# Minibinder substitutions against an antibiotic biosynthesis monooxygenase from Acidobacteriota

Target sequence: MCKKDTTQLVCIAEFFALNGKEQELLAVLHSLMGPTHKEPGCLRYELNQDCDDPRRITFVEKWKDRDAFDQHCATSYIKNFFDHVRPTFVERFEVKLYWEVLS

Starting binder: MKYEFTEEDRRRLFEALRELRKMPPEEARKKGLEVLKSIQIGDNGEAEYALVYAVLSARFISEEEAEKRIDYVAKVAEKQ

The predicted pose of the binder on its target:
């Protein structure tokens, strides 16, 4: 049975900070949590730093459905982050989407 | 009560970013955090994001770009 039709979406957004800019990137990513938690479709938005590599900083996210995630990506502050902040502080990033298999 | 990002706040922020741009990296980071603590723009998460971004990017952008980022702070603060 395919779980593609489940309503909840998990996103793992991994950012690898430019060397020496880990604390700045962490602070800016942390500041996205406030406005994001106020979005109606945001079920989880947790910021994490890798235990071994301080440059690796990850959001673990859960969204009500795909539309909620798309709306998040369309907000002014997320667009602003990717257009302006990312080039300043991020060496590389990866955003992966998952259907929640069991909930 | 509604808090607004005043013209005085704007001028103060611009001067602070100018000083940050002149500092060595570690000093600029420490001072930047102090500047962030000194500016409170109410319960407006987007404005807080914009302010954090403006301050932490100051060493990496031109004065013209810094002014644009301060304009962005003012714009999002006005939206509440």
């Amino acid at each position: 049975m395919c779980k593609k039709d489940t309503t909840q979406l998990v996103c793992i957004a991994e950012f690898f900070a430019l060397n020496g800019k880990e604390q700045e990137l962490l602070a800016v990513l942390h500041s996205l949590m406030g406005p994001t938690h106020k979005e109606p479709g945001c079920l989880r938005y947790e910021l994490n730093q890798d235990c071994d590599d301080p440059r690796r900083i990850t959001f673990v996210e859960k969204w009500k459905d795909r539309d909620a995630f798309d709306q998040h990506c369309a907000t002014s502050y997320i667009k602003n982050f990717f257009d302006h902040v990312r080039p300043t502080f991020v060496e590389r990033f990866e955003v992966k989407l998952y259907w929640e298999v069991l909930s | 009560m509604k808090y607004e990002f005043t013209e005085e706040d704007r001028r103060r922020l611009f001067e602070a970013l100018r000083e940050l741009r002149k500092m060595p990296p570690e000093e600029a980071r420490k001072k930047g955090l102090e500047v962030l603590k000194s500016i409170q723009i109410g319960d407006n998460g987007e404005a807080e994001y914009a302010l954090v971004y403006a301050v932490l990017s100051a060493r990496f952008i031109s004065e013209e770009e810094a002014e644009k980022r301060i304009d962005y702070v003012a714009k999002v603060a006005e939206k509440q």

All structures and binding effects described here were predicted by a model, and none was measured experimentally.

## Helix 3 and its neighbors

The first variant changed the binder's leucine 56 to methionine and phenylalanine 60 to glutamate, and was expected to be a much stronger binder than the starting design. Met56 kept leucine's packing against target Glu24 and Val28 and also reached Ala27, as did binder Val52. Glu60 gave up contact with target Phe89, stayed against Lys21 and Thr88, and formed a salt bridge with the lysine. A flexible hydrophobic chain and a complementary charge plausibly both helped, though their effects could not be separated. This variant became the reference, the best design so far.

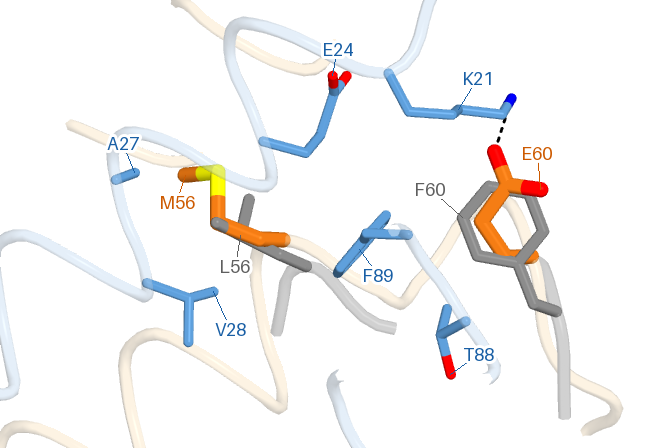
Leucine 56 to methionine and phenylalanine 60 to glutamate, with old side chains gray, new ones orange, and target Lys21, Glu24, Ala27, Val28, Thr88 and Phe89 blue. Only one of the repeated predictions is pictured each time, with dashes for its possible hydrogen bonds; some don't hold up in repeat predictions, and the text doesn't count them.

Valine 52 to glutamate, with glutamate 60 to asparagine, was predicted to impair binding severely. The model could not place this binder reliably. Val52 had rested on target Ala27, Val28 and Ser31, a largely nonpolar patch probably unsuited to a charge, and neutral Asn60 could not keep the salt bridge.

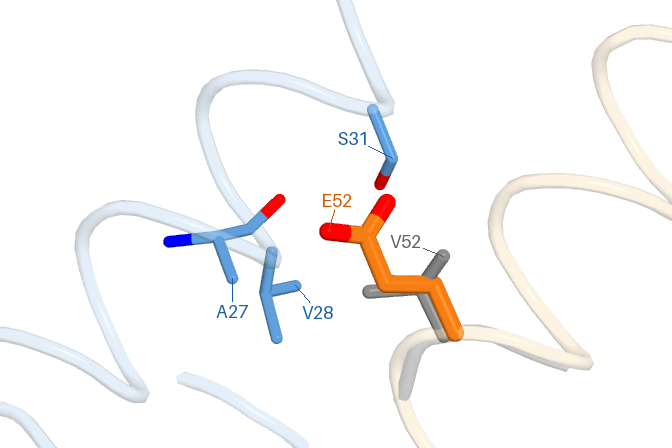
Valine 52 to glutamate, overlaid on the reference pose beside target Ala27, Val28 and Ser31.

Changing tyrosine 53 to phenylalanine and methionine 56 back to leucine made binding far less likely, by the model. No convincing complex emerged. Tyr53 had packed against target His84, Val85 and Phe89 and hydrogen-bonded to the His84 backbone, which phenylalanine's side chain cannot do. Since the starting design had accommodated Leu56, the missing hydroxyl was the likelier cause.

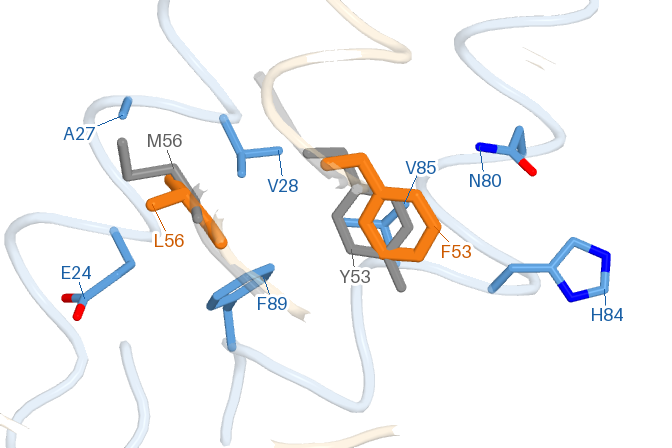
Tyrosine 53 to phenylalanine and methionine 56 to leucine, near target Glu24, Val28, His84, Val85 and Phe89.

With glutamate 46 to glutamine and serine 57 to threonine, the modelled interaction got much weaker, leaving the binding mode uncertain. Glu46 had hydrogen-bonded to target Ser76 and leaned on Tyr77, while Ser57 touched Phe89. A neutral amide may have accepted that bond less well, or threonine's extra methyl may have crowded the site.

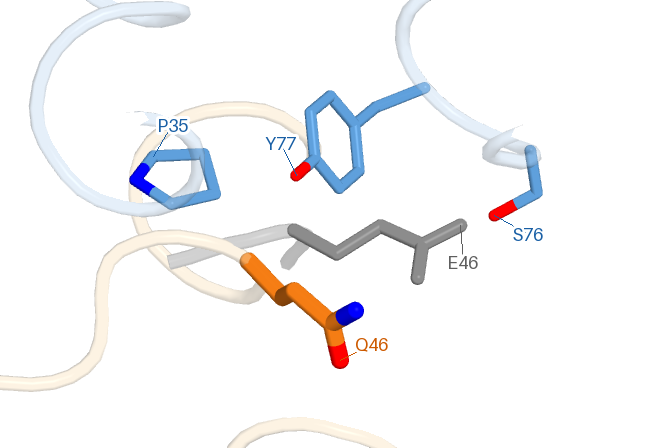
Glutamate 46 to glutamine beside target Pro35, Ser76 and Tyr77.

The variant combining glutamine 40 to aspartate, tyrosine 49 to phenylalanine, serine 57 to alanine and tyrosine 72 to phenylalanine underperformed badly in silico. Phe49 still packed against target Val28, Leu32, Tyr77, Asn80, Phe81 and Val85, but lost tyrosine's hydrogen bonds to Asn80 and the Phe81 backbone. Binder residue 72 lost its contact with Asn80, and Glu60 its packing on Lys21. Ala57 still touched target Phe89, and position 40 had no lasting contact either way. The two lost tyrosine hydroxyls were the natural suspects, though neither was tested alone.

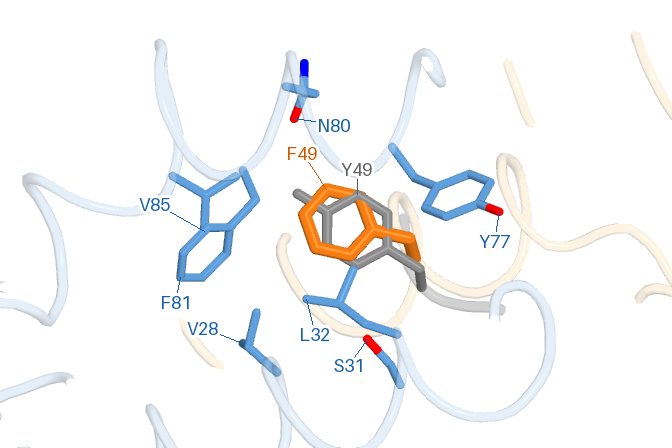
Tyrosine 49 to phenylalanine among target Val28, Leu32, Tyr77, Asn80, Phe81 and Val85.

Aspartate 43 to alanine plus glutamate 60 to isoleucine was expected to give a far weaker binder, and yielded no trustworthy complex. The binder's loop residue Asp43 had paired with target Lys38, and Glu60 with Lys21. Removing both salt bridges probably left those lysines without partners.

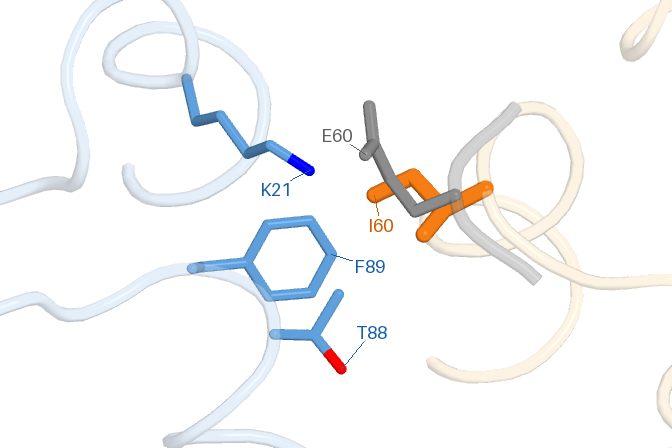
Glutamate 60 to isoleucine near target Lys21, Thr88 and Phe89.

## The flanking helices and the central tyrosines

Lysine 79 to arginine, in helix 4, left predicted binding essentially unchanged. The lysine had only grazed target Ser76, whereas arginine hydrogen-bonded to it. Such a peripheral bond may be worth little in competition with water, and the substitution was not kept.

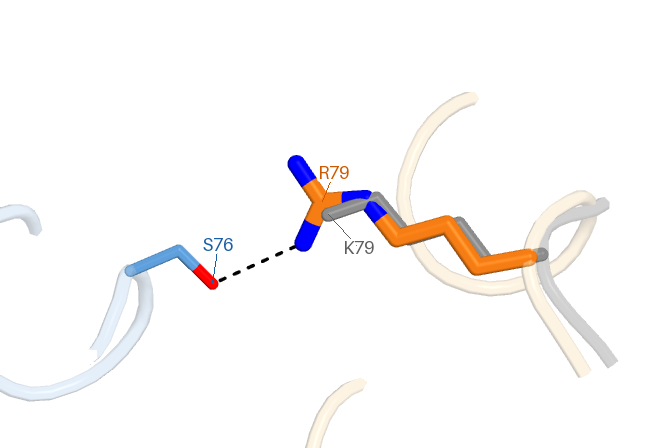
Lysine 79 to arginine beside target Ser76.

Arginine 29 to tyrosine, in helix 2, was predicted to improve binding. Arginine had packed against target Gln23 and formed a salt bridge with Glu24, while tyrosine packed against both. A rigid ring covering these side chains apparently offered more than the ion pair. This variant became the reference.

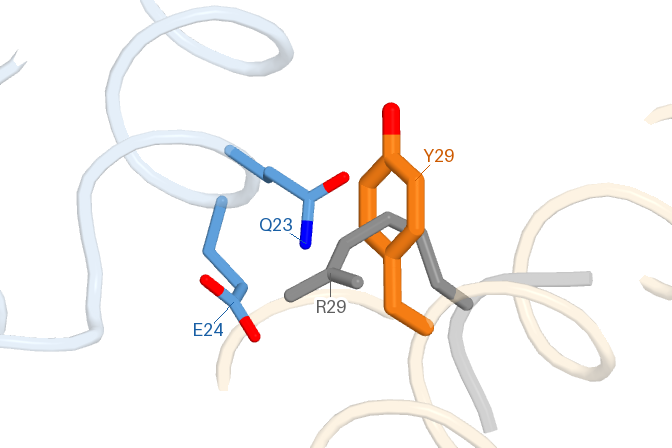
Arginine 29 to tyrosine against target Gln23 and Glu24.

The modelled interaction weakened sharply with tyrosine 49 to alanine and arginine 69 to histidine, and the binder had no well-defined placement. Alanine could neither fill Tyr49's site between the target's helices nor make its hydrogen bonds. That was probably the main loss, although Arg69's packing on target His84 was also at stake.

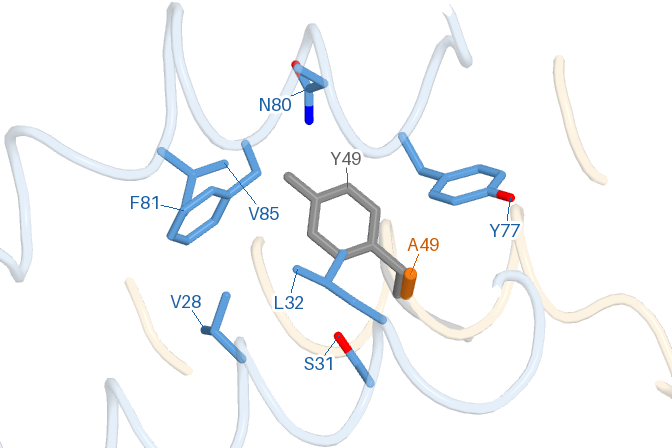
Tyrosine 49 to alanine among target Val28, Leu32, Tyr77, Asn80, Phe81 and Val85.

Glutamate 48 to glutamine performed about as well as the reference in silico. Although in helix 3, neither side chain made lasting contact with the target, which likely explained why the charge mattered so little. The reference stayed as it was.

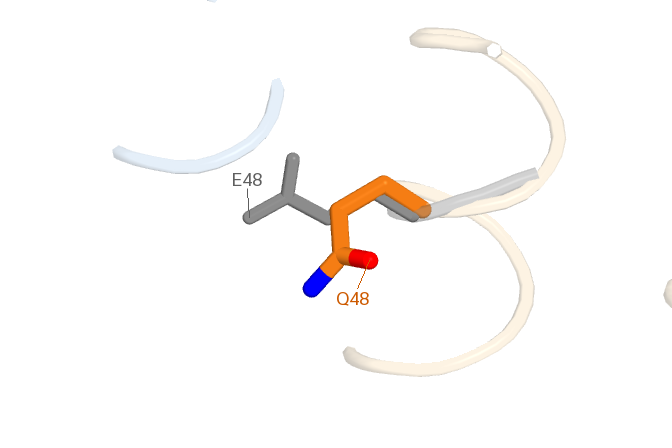
Glutamate 48 to glutamine, with no target residue close enough to draw.

Tyrosine 49 to phenylalanine, tyrosine 53 to valine, serine 57 to phenylalanine and tyrosine 72 to proline together made a variant much less likely to bind, by the model. Its position on the target was unresolved. Both central hydroxyls were gone, including that of Tyr53, which in the reference also bonded to target Thr88. Phe57 may have crowded target Phe89, and proline may have distorted helix 4 where Tyr72 had met target Asn80.

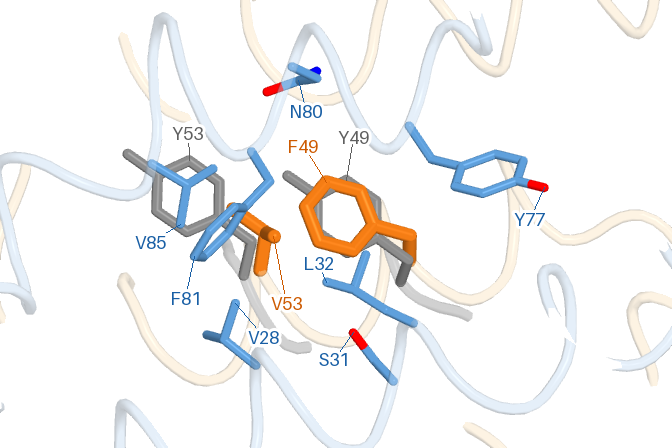
Tyrosine 49 to phenylalanine and tyrosine 53 to valine, near target Val28, Leu32, Asn80, Phe81 and Val85.

## Positions outside the interface

Glutamine 40 to histidine, glutamate 48 to glutamine, alanine 66 to serine and lysine 79 to arginine jointly outperformed the reference in silico. None of these positions steadily touched the target before or after, so their own contacts did not explain the gain. Elsewhere, binder Tyr53 gained packing against target Val28 and Thr88, and Met56 against Phe89, suggesting a subtle reseating of helix 3. The substitutions at 48 and 79 had each been neutral alone. All four were carried into the new reference.

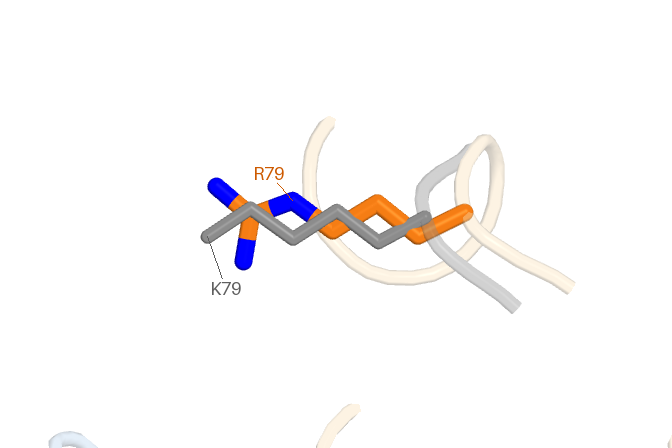
Lysine 79 to arginine, with no target residue near enough to show.

## The surface around target Val28 and Phe89

Tyrosine 29 to phenylalanine, tyrosine 53 to histidine, serine 57 to aspartate and glutamate 65 to isoleucine were together predicted to impair binding greatly. No dependable complex was found. Histidine was probably too short to reproduce Tyr53's bonds to target His84 and Thr88, and Asp57 would put a charge beside target Phe89. Phe29 retained a ring and Glu65 had only brushed target His84, so those substitutions seemed less suspect.

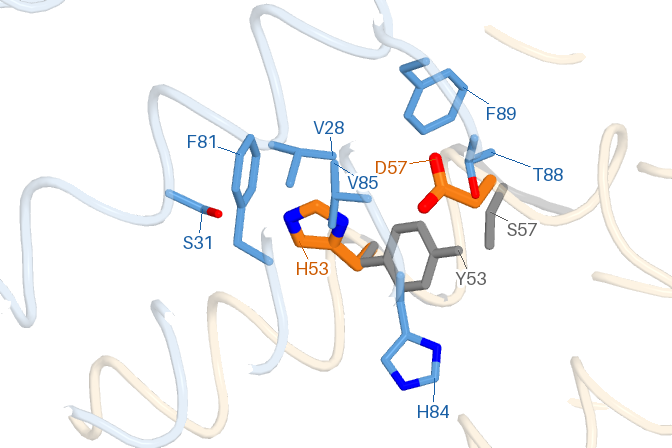
Tyrosine 53 to histidine and serine 57 to aspartate, overlaid on the reference pose near target His84, Val85, Thr88 and Phe89.

Methionine 56 to histidine was expected to make a far weaker binder, and the model could not settle on a bound arrangement. Met56 had lain across target Glu24, Ala27, Val28 and Phe89. As the only substitution, it pinned the loss on this position, where a rigid, polar ring presumably fitted the mostly hydrophobic surface poorly.

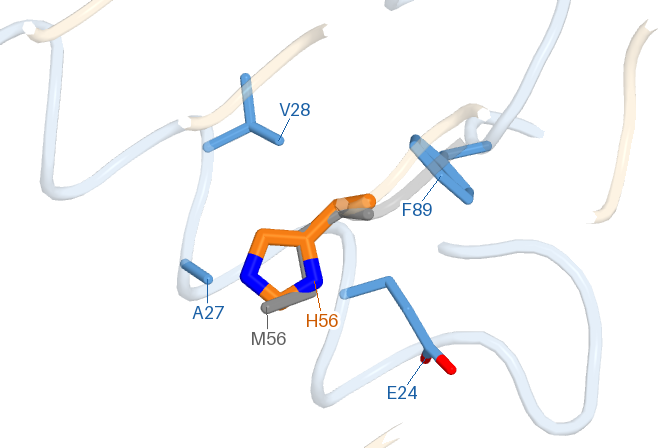
Methionine 56 to histidine, overlaid on the reference pose beside target Glu24, Ala27, Val28 and Phe89.

With glutamate 26 to phenylalanine, tyrosine 29 to asparagine, glutamate 46 to tyrosine and methionine 56 to phenylalanine, the variant underperformed by a wide margin in silico. Its docking was unreliable. Glu26 had scarcely reached target Gln23, but Asn29 would cover less of Gln23 and Glu24, and Tyr46 replaced the carboxylate bonded to target Ser76. Phe56 fitted the idea that rings do not suit that position, without proving it.

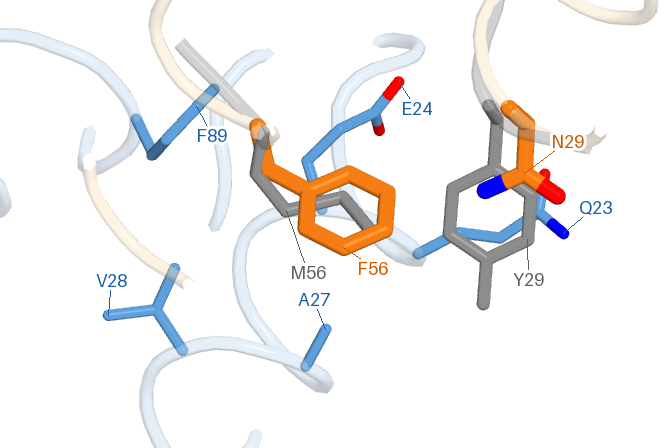
Methionine 56 to phenylalanine and tyrosine 29 to asparagine, overlaid on the reference pose near target Gln23, Glu24, Ala27, Val28 and Phe89.

The modelled interaction became far weaker with tyrosine 49 to histidine, valine 52 to isoleucine, tyrosine 53 to phenylalanine and glutamate 60 to asparagine. No credible complex remained. Both tyrosine hydroxyls and the salt bridge to target Lys21 were removed, and Ile52 added bulk beside target Ala27, Val28 and Ser31. Any of these could have contributed.

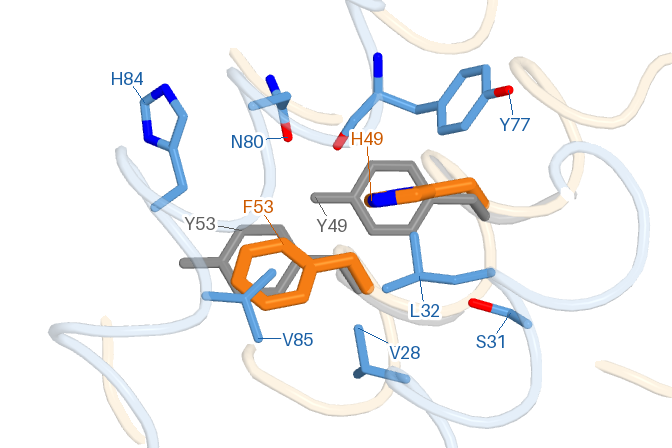
Tyrosine 49 to histidine and tyrosine 53 to phenylalanine, overlaid on the reference pose near target Val28, Leu32, Asn80, His84 and Val85.

## The whole interface

The best design was the reference carrying Tyr29, His40, Gln48, Met56, Glu60, Ser66 and Arg79. It was expected to be a much stronger binder than the start, and its interface was modelled with confidence.

Final binder: MKYEFTEEDRRRLFEALRELRKMPPEEAYKKGLEVLKSIHIGDNGEAQYALVYAVMSAREISEEESEKRIDYVAKVAERQ

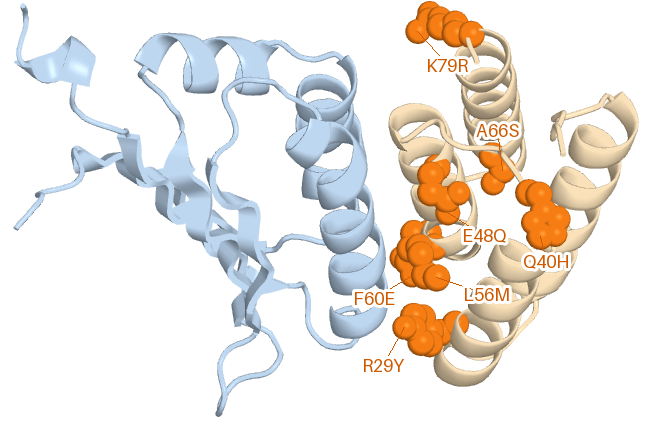
The final complex, with the target pale blue, the binder pale orange and side chains that differ from the start as orange spheres.

The predictions favored a binder helix laid against the target's helical face, centered on tyrosines at 49 and 53. Their rings covered target Val28, Leu32, Phe81, Val85 and Phe89, while their hydroxyls bonded to Asn80, Thr88 and the backbone of Phe81 and His84. Beside them, the model preferred a compact hydrophobe at binder position 52, flexible methionine at 56 and small serine at 57.

Around that core, it favored acidic binder residues at 43, 60 and 46, facing target Lys38, Lys21 and Ser76 respectively, and tyrosine at 29 over target Gln23 and Glu24. Binder Arg69 and Tyr72 added packing against target His84 and Asn80.

The predictions argued against losing either central hydroxyl, placing a charge at 52 or 57, putting a ring at 56, or removing the interface carboxylates. Of these, only histidine at 56 was tested alone, so the rest remained inferences from combined substitutions.